# Side-chain requirements of an antibody Fv against a DUF2922 domain

The starting design is an antibody Fv that wraps its loops around a DUF2922 domain-containing protein from Eubacteriales. CDR-H3 reaches between the target's strands and a helix, CDR-L1 runs alongside a strand, and the other loops touch the surrounding surface. All structures and effects on binding described here are computed, and none is measured.

Target sequence: MKRALEMAFKREDDKISKFILPNPRQDLTPQEVKAAMESILSQNVFRISGAELTEIDAAKLIVTTEEVLELA

Starting design: VH: EVQLVQSGAEVKKPGASVKVSCKASGYTFTNYSIHWVRQAPGQGLEWIGGIDPVYGEIKYRRKFQGRVTMTADTSTSTVYMELSSLRSEDTAVYYCTRFNSLGSFGSKEYWGQGTLVTVSS VL: DVQVTQSPSSLSASVGDRVTITCRSSQSGPDDDIILDSSWYLHKPGKAPQLLIYGTALRESGVPDRFSGSGSGTDFTLTISSLQPEDFATYYCLQDLDYVSTFGQGTKVEIK

Folding the sequences together gives this model.
């Protein structure tokens, strides 16, 4: 089972940019994720095509599972 | 008082295998992945792979695929790394680590003390 | 696997100097919607690596504020604003992509 945390931000040009973070900590809370995203905004060190991040958009935990079918 | 304590130094001949242990304490073992990093003499740091102790999700760097096996024992909070078909260039200090990252949100990073593996004829 | 290149491979500096080390990923983000980040490590012989910066700009607990990080696209920097005697070491960046972690080749910072 693969796990990834997606943290999405709005940019000043109204586009969305995101981090994709593999193997996030198992006991994450929404409050911890929000605090981290706020810290990323306050640092203001990321630029994407000349645009700054302006606000939090969304966060989600993406879980991917595979079920192997028995082919007899 | 988080600790990662590794097994002792090993001397091996080419073609043999080595299994290094990393015992975790002071935190909830199942909440964090454990990674292995090595440094050969005169070389930089090299990531070998990582393991999720709950879901068994394992990832290896491509050059080690087929020679490395990582396992976890949740009952003893211990991770193992086994490297087979040893060569002289596998001589290195091997570290286990609990990485800090954005995905762990400032959960302090810890490293084992290192295990010297020497491969010589 | 992504390749990660640090620059310079080594440098000589004096106590009090401003030092900048760069790290470049061989993989540009596939488009404008994925942000890349970097971690930075200090390593001295006989000791485990020490995390300085994670998430491109976030300092690990207990790391002095003379260490700072920034990034733009695939280019990341570590800056030491005023080099101290304890800062002479080898520095590594680390990047995570597609569940694989990749260290740069290292930058040795030596006393002038």
């Amino acid at each position: 089972m693969k796990r990834a945390l997606e943290m999405a931000f709005k940019r000043e040009d109204d586009k969305i940019s995101k981090f994709i973070l593999p193997n996030p900590r198992q006991d994450l809370t929404p409050q911890e994720v929000k605090a981290a995203m706020e810290s990323i905004l306050s640092q203001n060190v990321f630029r994407i095509s000349g645009a700054e991040l302006t606000e939090i958009d969304a966060a989600k935990l993406i879980v991917t599972t595979e079920e192997v079918l028995e082919l007899a | 008082e988080v600790q990662l304590v590794q097994s002792g130094a090993e001397v091996k001949k080419p073609g043999a295998s080595v299994k290094v242990s990393c015992k975790a304490s002071g935190y909830t073992f199942t909440n964090y992945s454990i990674h292995w990093v090595r440094q050969a003499p005169g070389q930089g740091l090299e990531w070998i792979g990582g393991i999720d102790p709950v879901y068994g999700e394992i990832k290896y760097r491509r050059k080690f695929q087929g020679r490395v096996t990582m396992t976890a024992d949740t009952s003893t909070s211990t991770v193992y790394m086994e490297l087979s078909s040893l060569r002289s260039e596998d001589t290195a200090v091997y570290y286990c680590t609990r990485f800090n990252s954005l995905g762990s949100f400032g959960s302090k990073e810890y490293w084992g003390q290192g295990t010297l593996v020497t491969v010589s004829s | 696997d992504v390749q990660v290149t640090q620059s310079p491979s080594s440098l000589s500096a004096s106590v009090g100097d401003r030092v900048t080390i760069t790290c470049r990923s061989s993989q540009s983000g596939p488009d404008d919607d994925i942000i890349l980040d970097s971690s930075w490590y200090l390593h001295k012989p006989g000791k485990a690596p020490q995390l300085l910066i994670y998430g491109t700009a976030l300092r690990e607990s207990g790391v002095p504020d003379r260490f700072s990080g920034s990034g733009s696209g695939t280019d990341f920097t570590l800056t030491i604003s005023s080099l101290q005697p304890e800062d002479f070491a080898t520095y590594y960046c680390l990047q995570d992509l597609d569940y694989v972690s990749t260290f740069g080749q290292g930058t040795k910072v030596e006393i002038k």

Binder residues carry the prefix H: or L: for the heavy or light chain, and target residues have no prefix. Numbering is sequential along each chain.

At the centre, H:L102 lies against M7, F19, L21 and I40, while H:F105 meets L28 and the helix residues E32, V33 and A36. L:D33 and L:I35 form backbone hydrogen bonds with K18. CDR-H1 faces the loop from R25 to D27, CDR-H2 and CDR-L3 reach the target's N-terminus, and CDR-L2 rests on Q43, V45 and F46. Each round edits the template, meaning the best design so far, and is compared with it.

## CDR-L1 along the target strand

Round 1 combines L:D32K and L:D33Y. In the template, L:D32 hydrogen-bonds with R11, S17 and S49 and touches I48, while L:D33 pairs with the backbone of K18. The variant is predicted to bind worse and is set aside. The pose shifts, leaving L:K32 only grazing K18, although L:Y33 hydrogen-bonds to E6 and lies against K18 and I20. Losing the network around L:D32 may outweigh these gains, but the two edits cannot be separated.

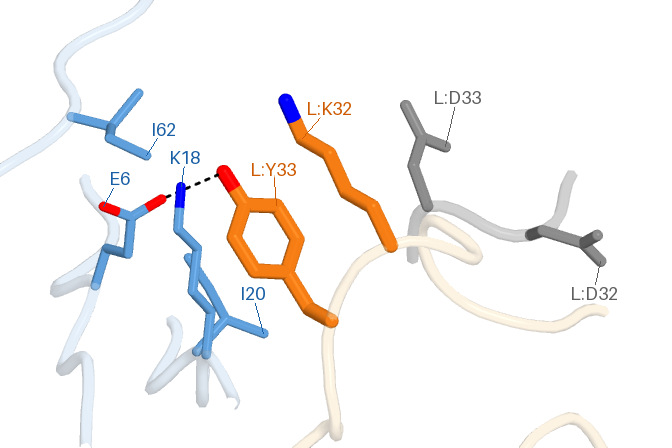
L:D32K and L:D33Y near E6, K18, I20 and I62, with the old binder laid onto the new pose, old side chains in gray, new ones in orange and target residues in blue. Here and below, any dashes link polar atoms that lie close in one sampled model; the text counts only contacts that most of the models share.

In round 2, L:D37I replaces an aspartate that rests on the ring of F19. The modelled interaction gets stronger, and the edit enters the template. Isoleucine keeps the F19 contact, and nearby L:D33 gains a salt bridge with K18. An aliphatic group probably suits this aromatic surface better than a carboxylate, which is costly to strip of water.

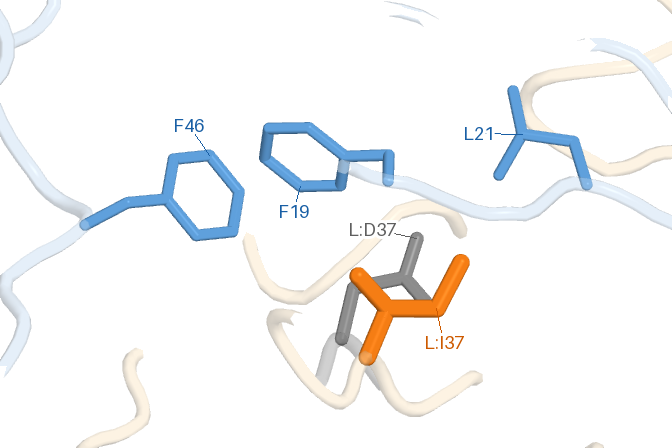
L:D37I with target residues F19, L21 and F46.

## CDR-H1, CDR-H2 and the loop around Q26

Round 3 makes H:D52T at a position that now only brushes R3 and Q26. Predicted binding is about the same, so the template stands. Threonine makes similarly faint contact with N23 and Q26, while H:V54 and H:Y55 gain interactions with Q26. Neither side chain at this position seems engaged enough to matter much.

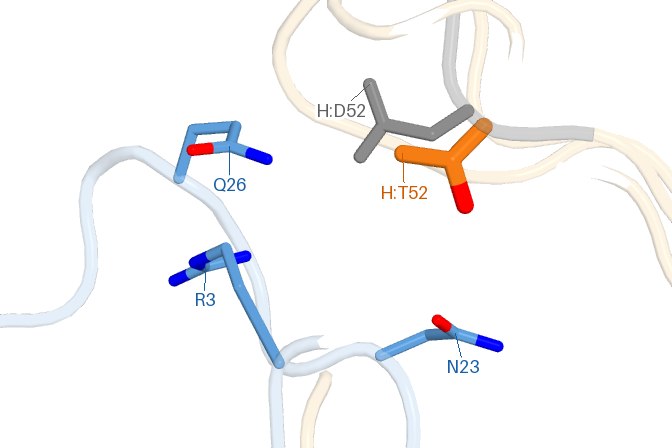
H:D52T with target residues R3, N23 and Q26.

H:Y55, which lies against M1 and R3, is enlarged by H:Y55W in round 4. The modelled interaction hardly changes, and the tyrosine stays. Tryptophan retains M1 but not R3, suggesting that a larger ring finds nothing more to grip at the N-terminus.

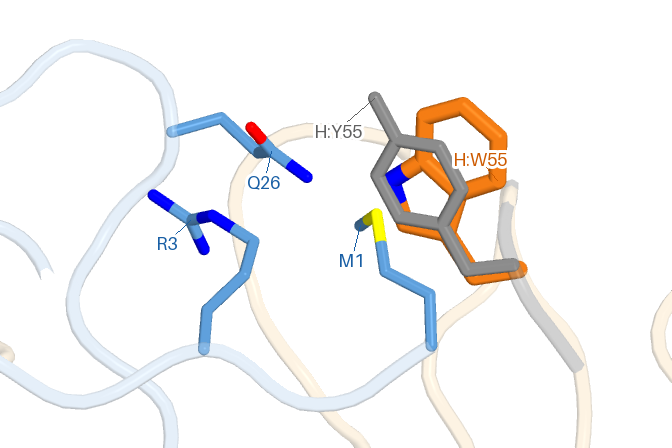
H:Y55W beside M1, R3 and Q26 of the target.

Round 5 applies the same exchange, H:Y32W, to the tyrosine resting on R25. This variant is predicted to bind about as well as the template and is not kept. The indole also rests on R25, so either ring appears to offer the arginine an adequate flat surface.

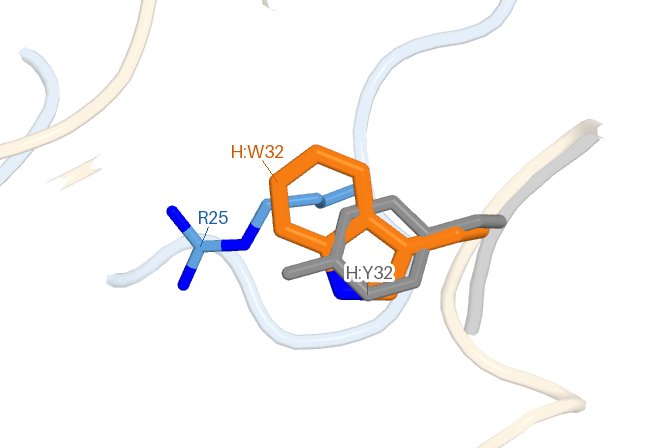
H:Y32W and the target's R25.

Round 6 pairs H:N31S with the CDR-H3 edit H:K108F. The asparagine touches Q26 and D27 and hydrogen-bonds with both, whereas the lysine has no lasting contact with the target. The pair is predicted to bind more tightly, and both edits are carried forward. Serine preserves the two hydrogen bonds, and H:F108 stays off the target.

The contacts of CDR-H3 change, however. H:F99 meets P22, and H:S101 touches P24 and bonds to the backbone of R25, which H:G103 and H:S104 release. In the new template, H:L102 faces L28 and the helix, while H:F105 lies on L21 and I40. The benefit may come from this reseating of the loop, though it cannot be assigned to either edit alone.

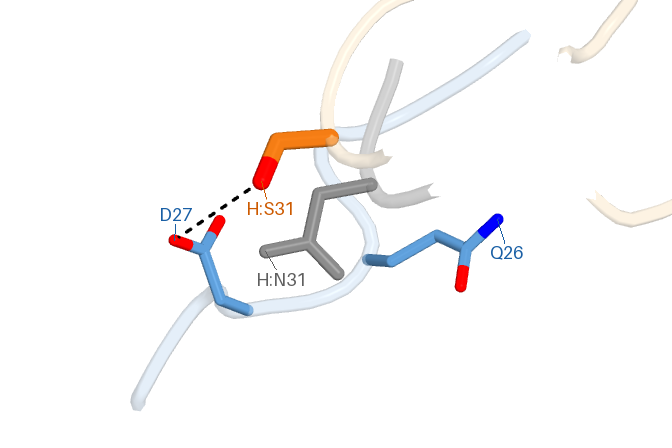
H:N31S with target residues Q26 and D27.

## CDR-H3 and the hydrophobic centre

Round 7 introduces two aspartates, H:F99D and L:L58D. The phenylalanine covers P22 and N23, and the leucine touches Q43 and V45. The modelled interaction gets weaker, and neither edit is retained. H:D99 scarcely reaches its former partners, while L:D58 hydrogen-bonds to Q43 but loses V45. One new polar bond probably cannot repay the loss of nonpolar contact at two sites.

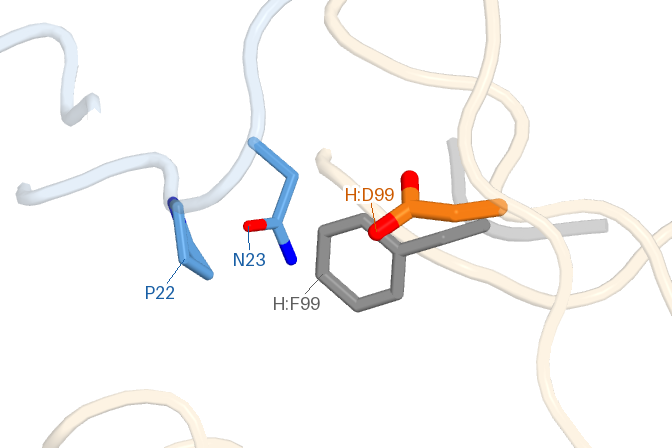
H:F99D beside the target's P22 and N23.

In round 8, H:F105A accompanies L:I35D. H:F105 contacts L21 and I40, and L:I35 sits among S17, K18, F19 and I48. The result is predicted to bind far worse, leaving the template as it is. Alanine only skims L21. Aspartate keeps the K18 backbone bond and the F19 contact and bonds to S17, but loses I48. Removing a ring from a hydrophobic site and placing a charge beside F19 are both plausible costs, in unknown proportion.

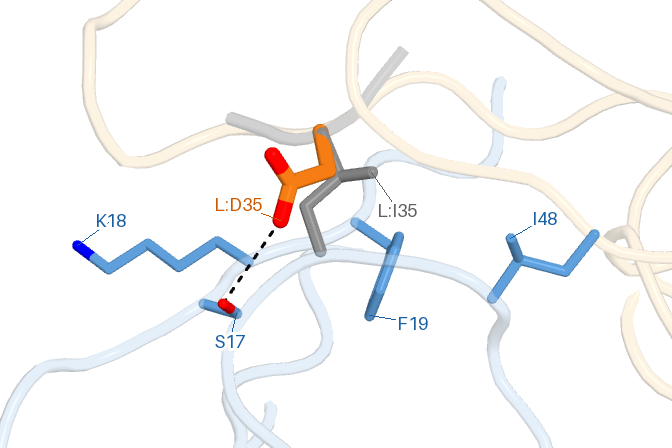
L:I35D among target residues S17, K18, F19 and I48.

Round 9 joins H:Y55N, at the contact with M1, R3 and Q26, to H:L102H, at the contact with L28, E32, V33 and A36. The variant is predicted to bind more weakly and is dropped. In a shifted pose, asparagine makes only marginal contact and histidine finds no stable partner. Either loss could contribute, and a polar imidazole seems a poor match for the largely nonpolar patch by the helix.

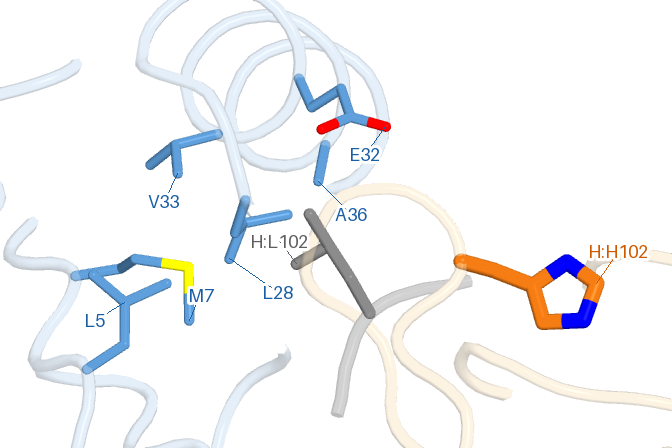
H:L102H with L5, M7, L28, E32, V33 and A36 of the target.

Round 10 changes that leucine alone, with H:L102N at the same patch of L28, E32, V33 and A36. Here too the modelled interaction gets weaker, so leucine remains. The pose moves, asparagine has no persistent target contact, and H:S31 loses its bond to D27. Because asparagine is close to leucine in size, the position appears to depend on hydrophobic character.

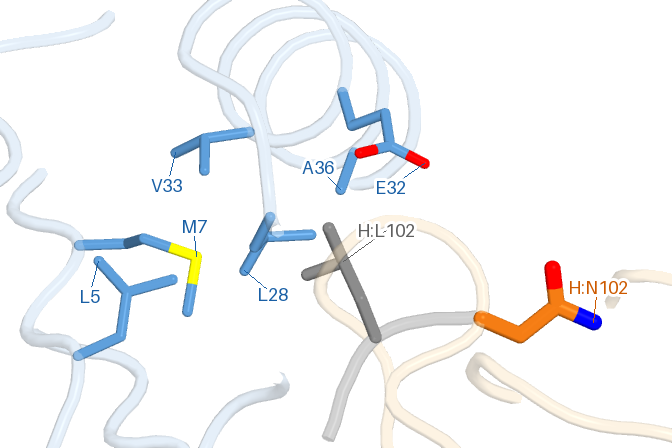
H:L102N with target residues L5, M7, L28, E32, V33 and A36.

Round 11 combines H:L102F, again at the leucine facing L28 and the helix, with L:G55D, at a glycine that just grazes F46. This design is predicted to bind much more weakly and is not adopted. Phenylalanine keeps L28, E32 and A36 but loses V33, and aspartate still hardly reaches F46. These modest contact changes do not explain so large a drop. An ill-fitting ring or a carboxylate near nonpolar surface might be responsible.

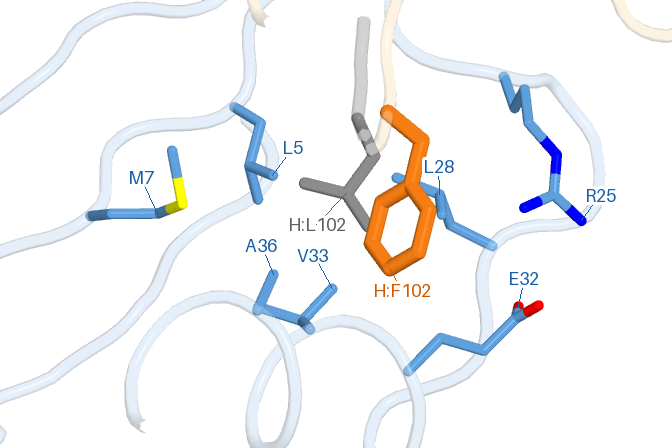
H:L102F with L5, M7, R25, L28, E32, V33 and A36 of the target.

## The light-chain contacts

Round 12 tests L:G55L by itself, at the glycine bordering F46. Predicted binding is essentially unchanged, and the template keeps glycine. Leucine reaches I40, while the contact with A36 passes from H:L102 to H:F105. There is evidently room for a side chain, so the loss in round 11 more likely reflects the charge, H:L102F or both than bulk at this position.

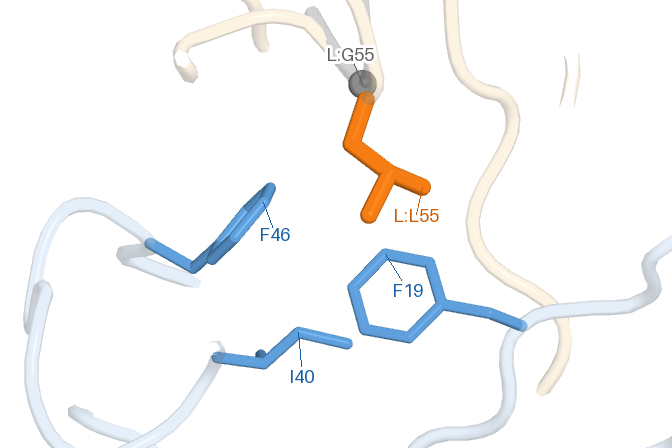
L:G55L near target residues F19, I40 and F46.

Round 13 makes L:I35F and L:Y99G. The isoleucine touches S17, K18, F19 and I48, while the tyrosine lies across K2, R3 and P22 and hydrogen-bonds to the backbone of R3. The modelled interaction gets far weaker, and both edits are discarded. L:F35 actually extends its contacts to F9, F46 and L53, whereas L:G99 retains only a trace of contact with P22. Loss of the tyrosine is the likelier cause, although crowding by the phenylalanine cannot be excluded.

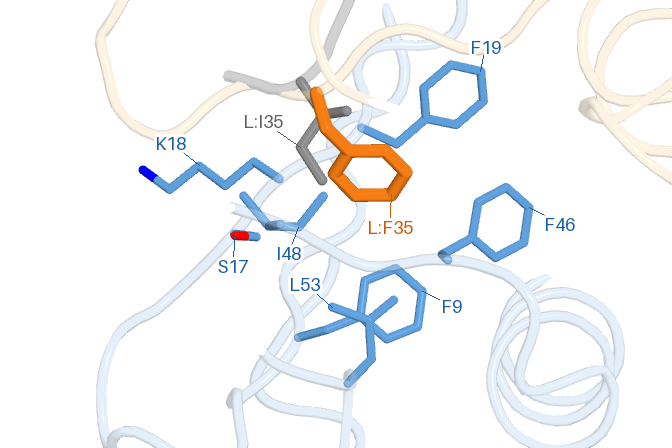
L:I35F among the target's F9, S17, K18, F19, F46, I48 and L53.

In round 14, L:I35Q alone replaces the isoleucine that spans S17 to F19 and I48. The variant is predicted to bind about equally well, and isoleucine stays. Glutamine maintains the K18 backbone bond and still lies against F19 and I48. A neutral side chain long enough to cover these residues may suffice, which leaves open how much the shorter, charged aspartate costs in round 8.

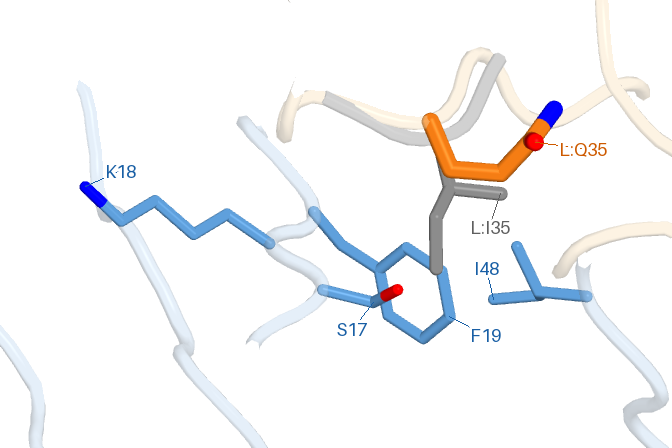
L:I35Q with target residues S17, K18, F19 and I48.

## CDR-H3 around P22

Round 15 adds a methyl group through H:G106A, where glycine has no regular contact with the target. The design is predicted to bind better and becomes the template. Alanine rests on P22, and H:S101 moves its hydrogen bond from the backbone of R25 to that of P22. H:L102 gives up E32 and gains L5 and M7. The methyl probably fills a small gap, and it may also restrict the loop to a better-fitting shape.

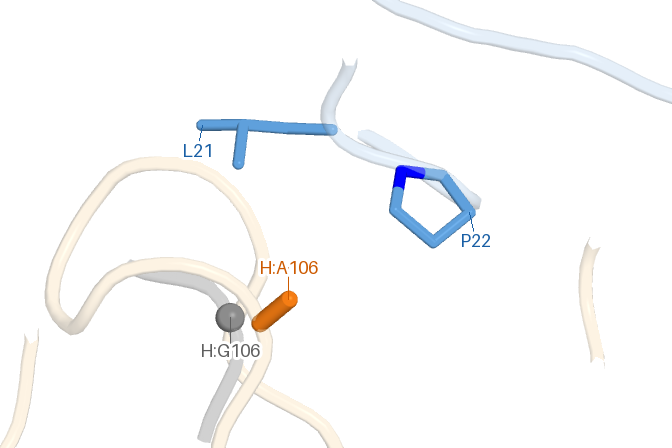
H:G106A beside the target's L21 and P22.

Round 16 applies H:F99V to the ring covering P22 and N23. The modelled interaction gets weaker, so phenylalanine is retained. Valine makes no sustained contact with the target. Together with the aspartate in round 7, this suggests that the position needs reach, and that a short side chain falls short even when it is hydrophobic.

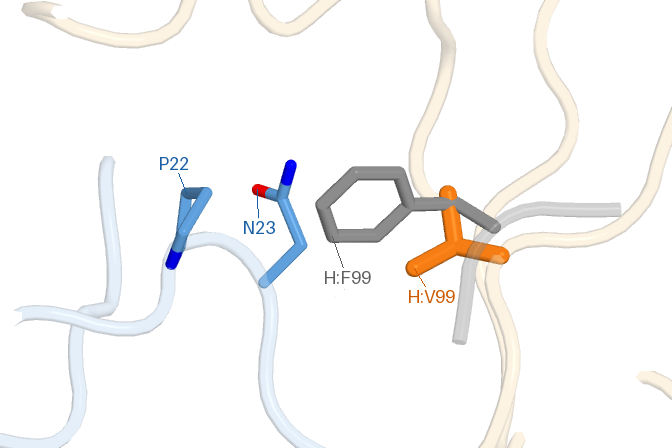
H:F99V with target residues P22 and N23.

## The interface as a whole

The best design is the template from round 15, carrying H:N31S, H:G106A, H:K108F and L:D37I. It is predicted to bind far better than the starting design, and its interface is modelled with confidence.

Final design: VH: EVQLVQSGAEVKKPGASVKVSCKASGYTFTSYSIHWVRQAPGQGLEWIGGIDPVYGEIKYRRKFQGRVTMTADTSTSTVYMELSSLRSEDTAVYYCTRFNSLGSFASFEYWGQGTLVTVSS VL: DVQVTQSPSSLSASVGDRVTITCRSSQSGPDDDIILISSWYLHKPGKAPQLLIYGTALRESGVPDRFSGSGSGTDFTLTISSLQPEDFATYYCLQDLDYVSTFGQGTKVEIK

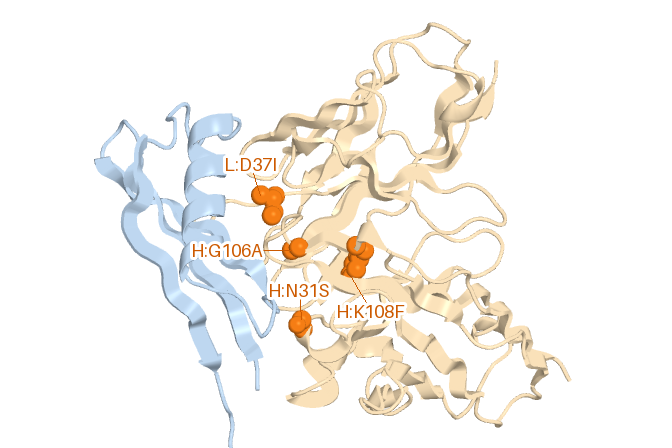
The whole final complex, with the target in pale blue, the binder in pale orange and side chains that differ from the start as orange spheres.

The predictions favor nonpolar side chains of suitable size at the centre of this site. Single edits support H:L102 among L5, M7, L28, V33 and A36, the ring of H:F99 and the methyl of H:A106 against P22, and L:I37 on F19. Paired edits argue, less directly, for keeping H:F105 on F19, L21 and I40, for keeping L:Y99 across the N-terminal strand and P22, and for combining H:S31 with H:F108.

Along the strand, the favored designs preserve backbone pairing with K18 and keep L:D32 and L:D33, with either isoleucine or glutamine able to cover F19 and I48. The rim is more tolerant, accepting tryptophan in place of H:Y32 or H:Y55 without predicted gain. The changes to avoid are polar replacements for H:L102, shortening of the aromatic anchors, and probably new carboxylates beside hydrophobic surface, which here appear only in paired edits and always accompany weaker predicted binding.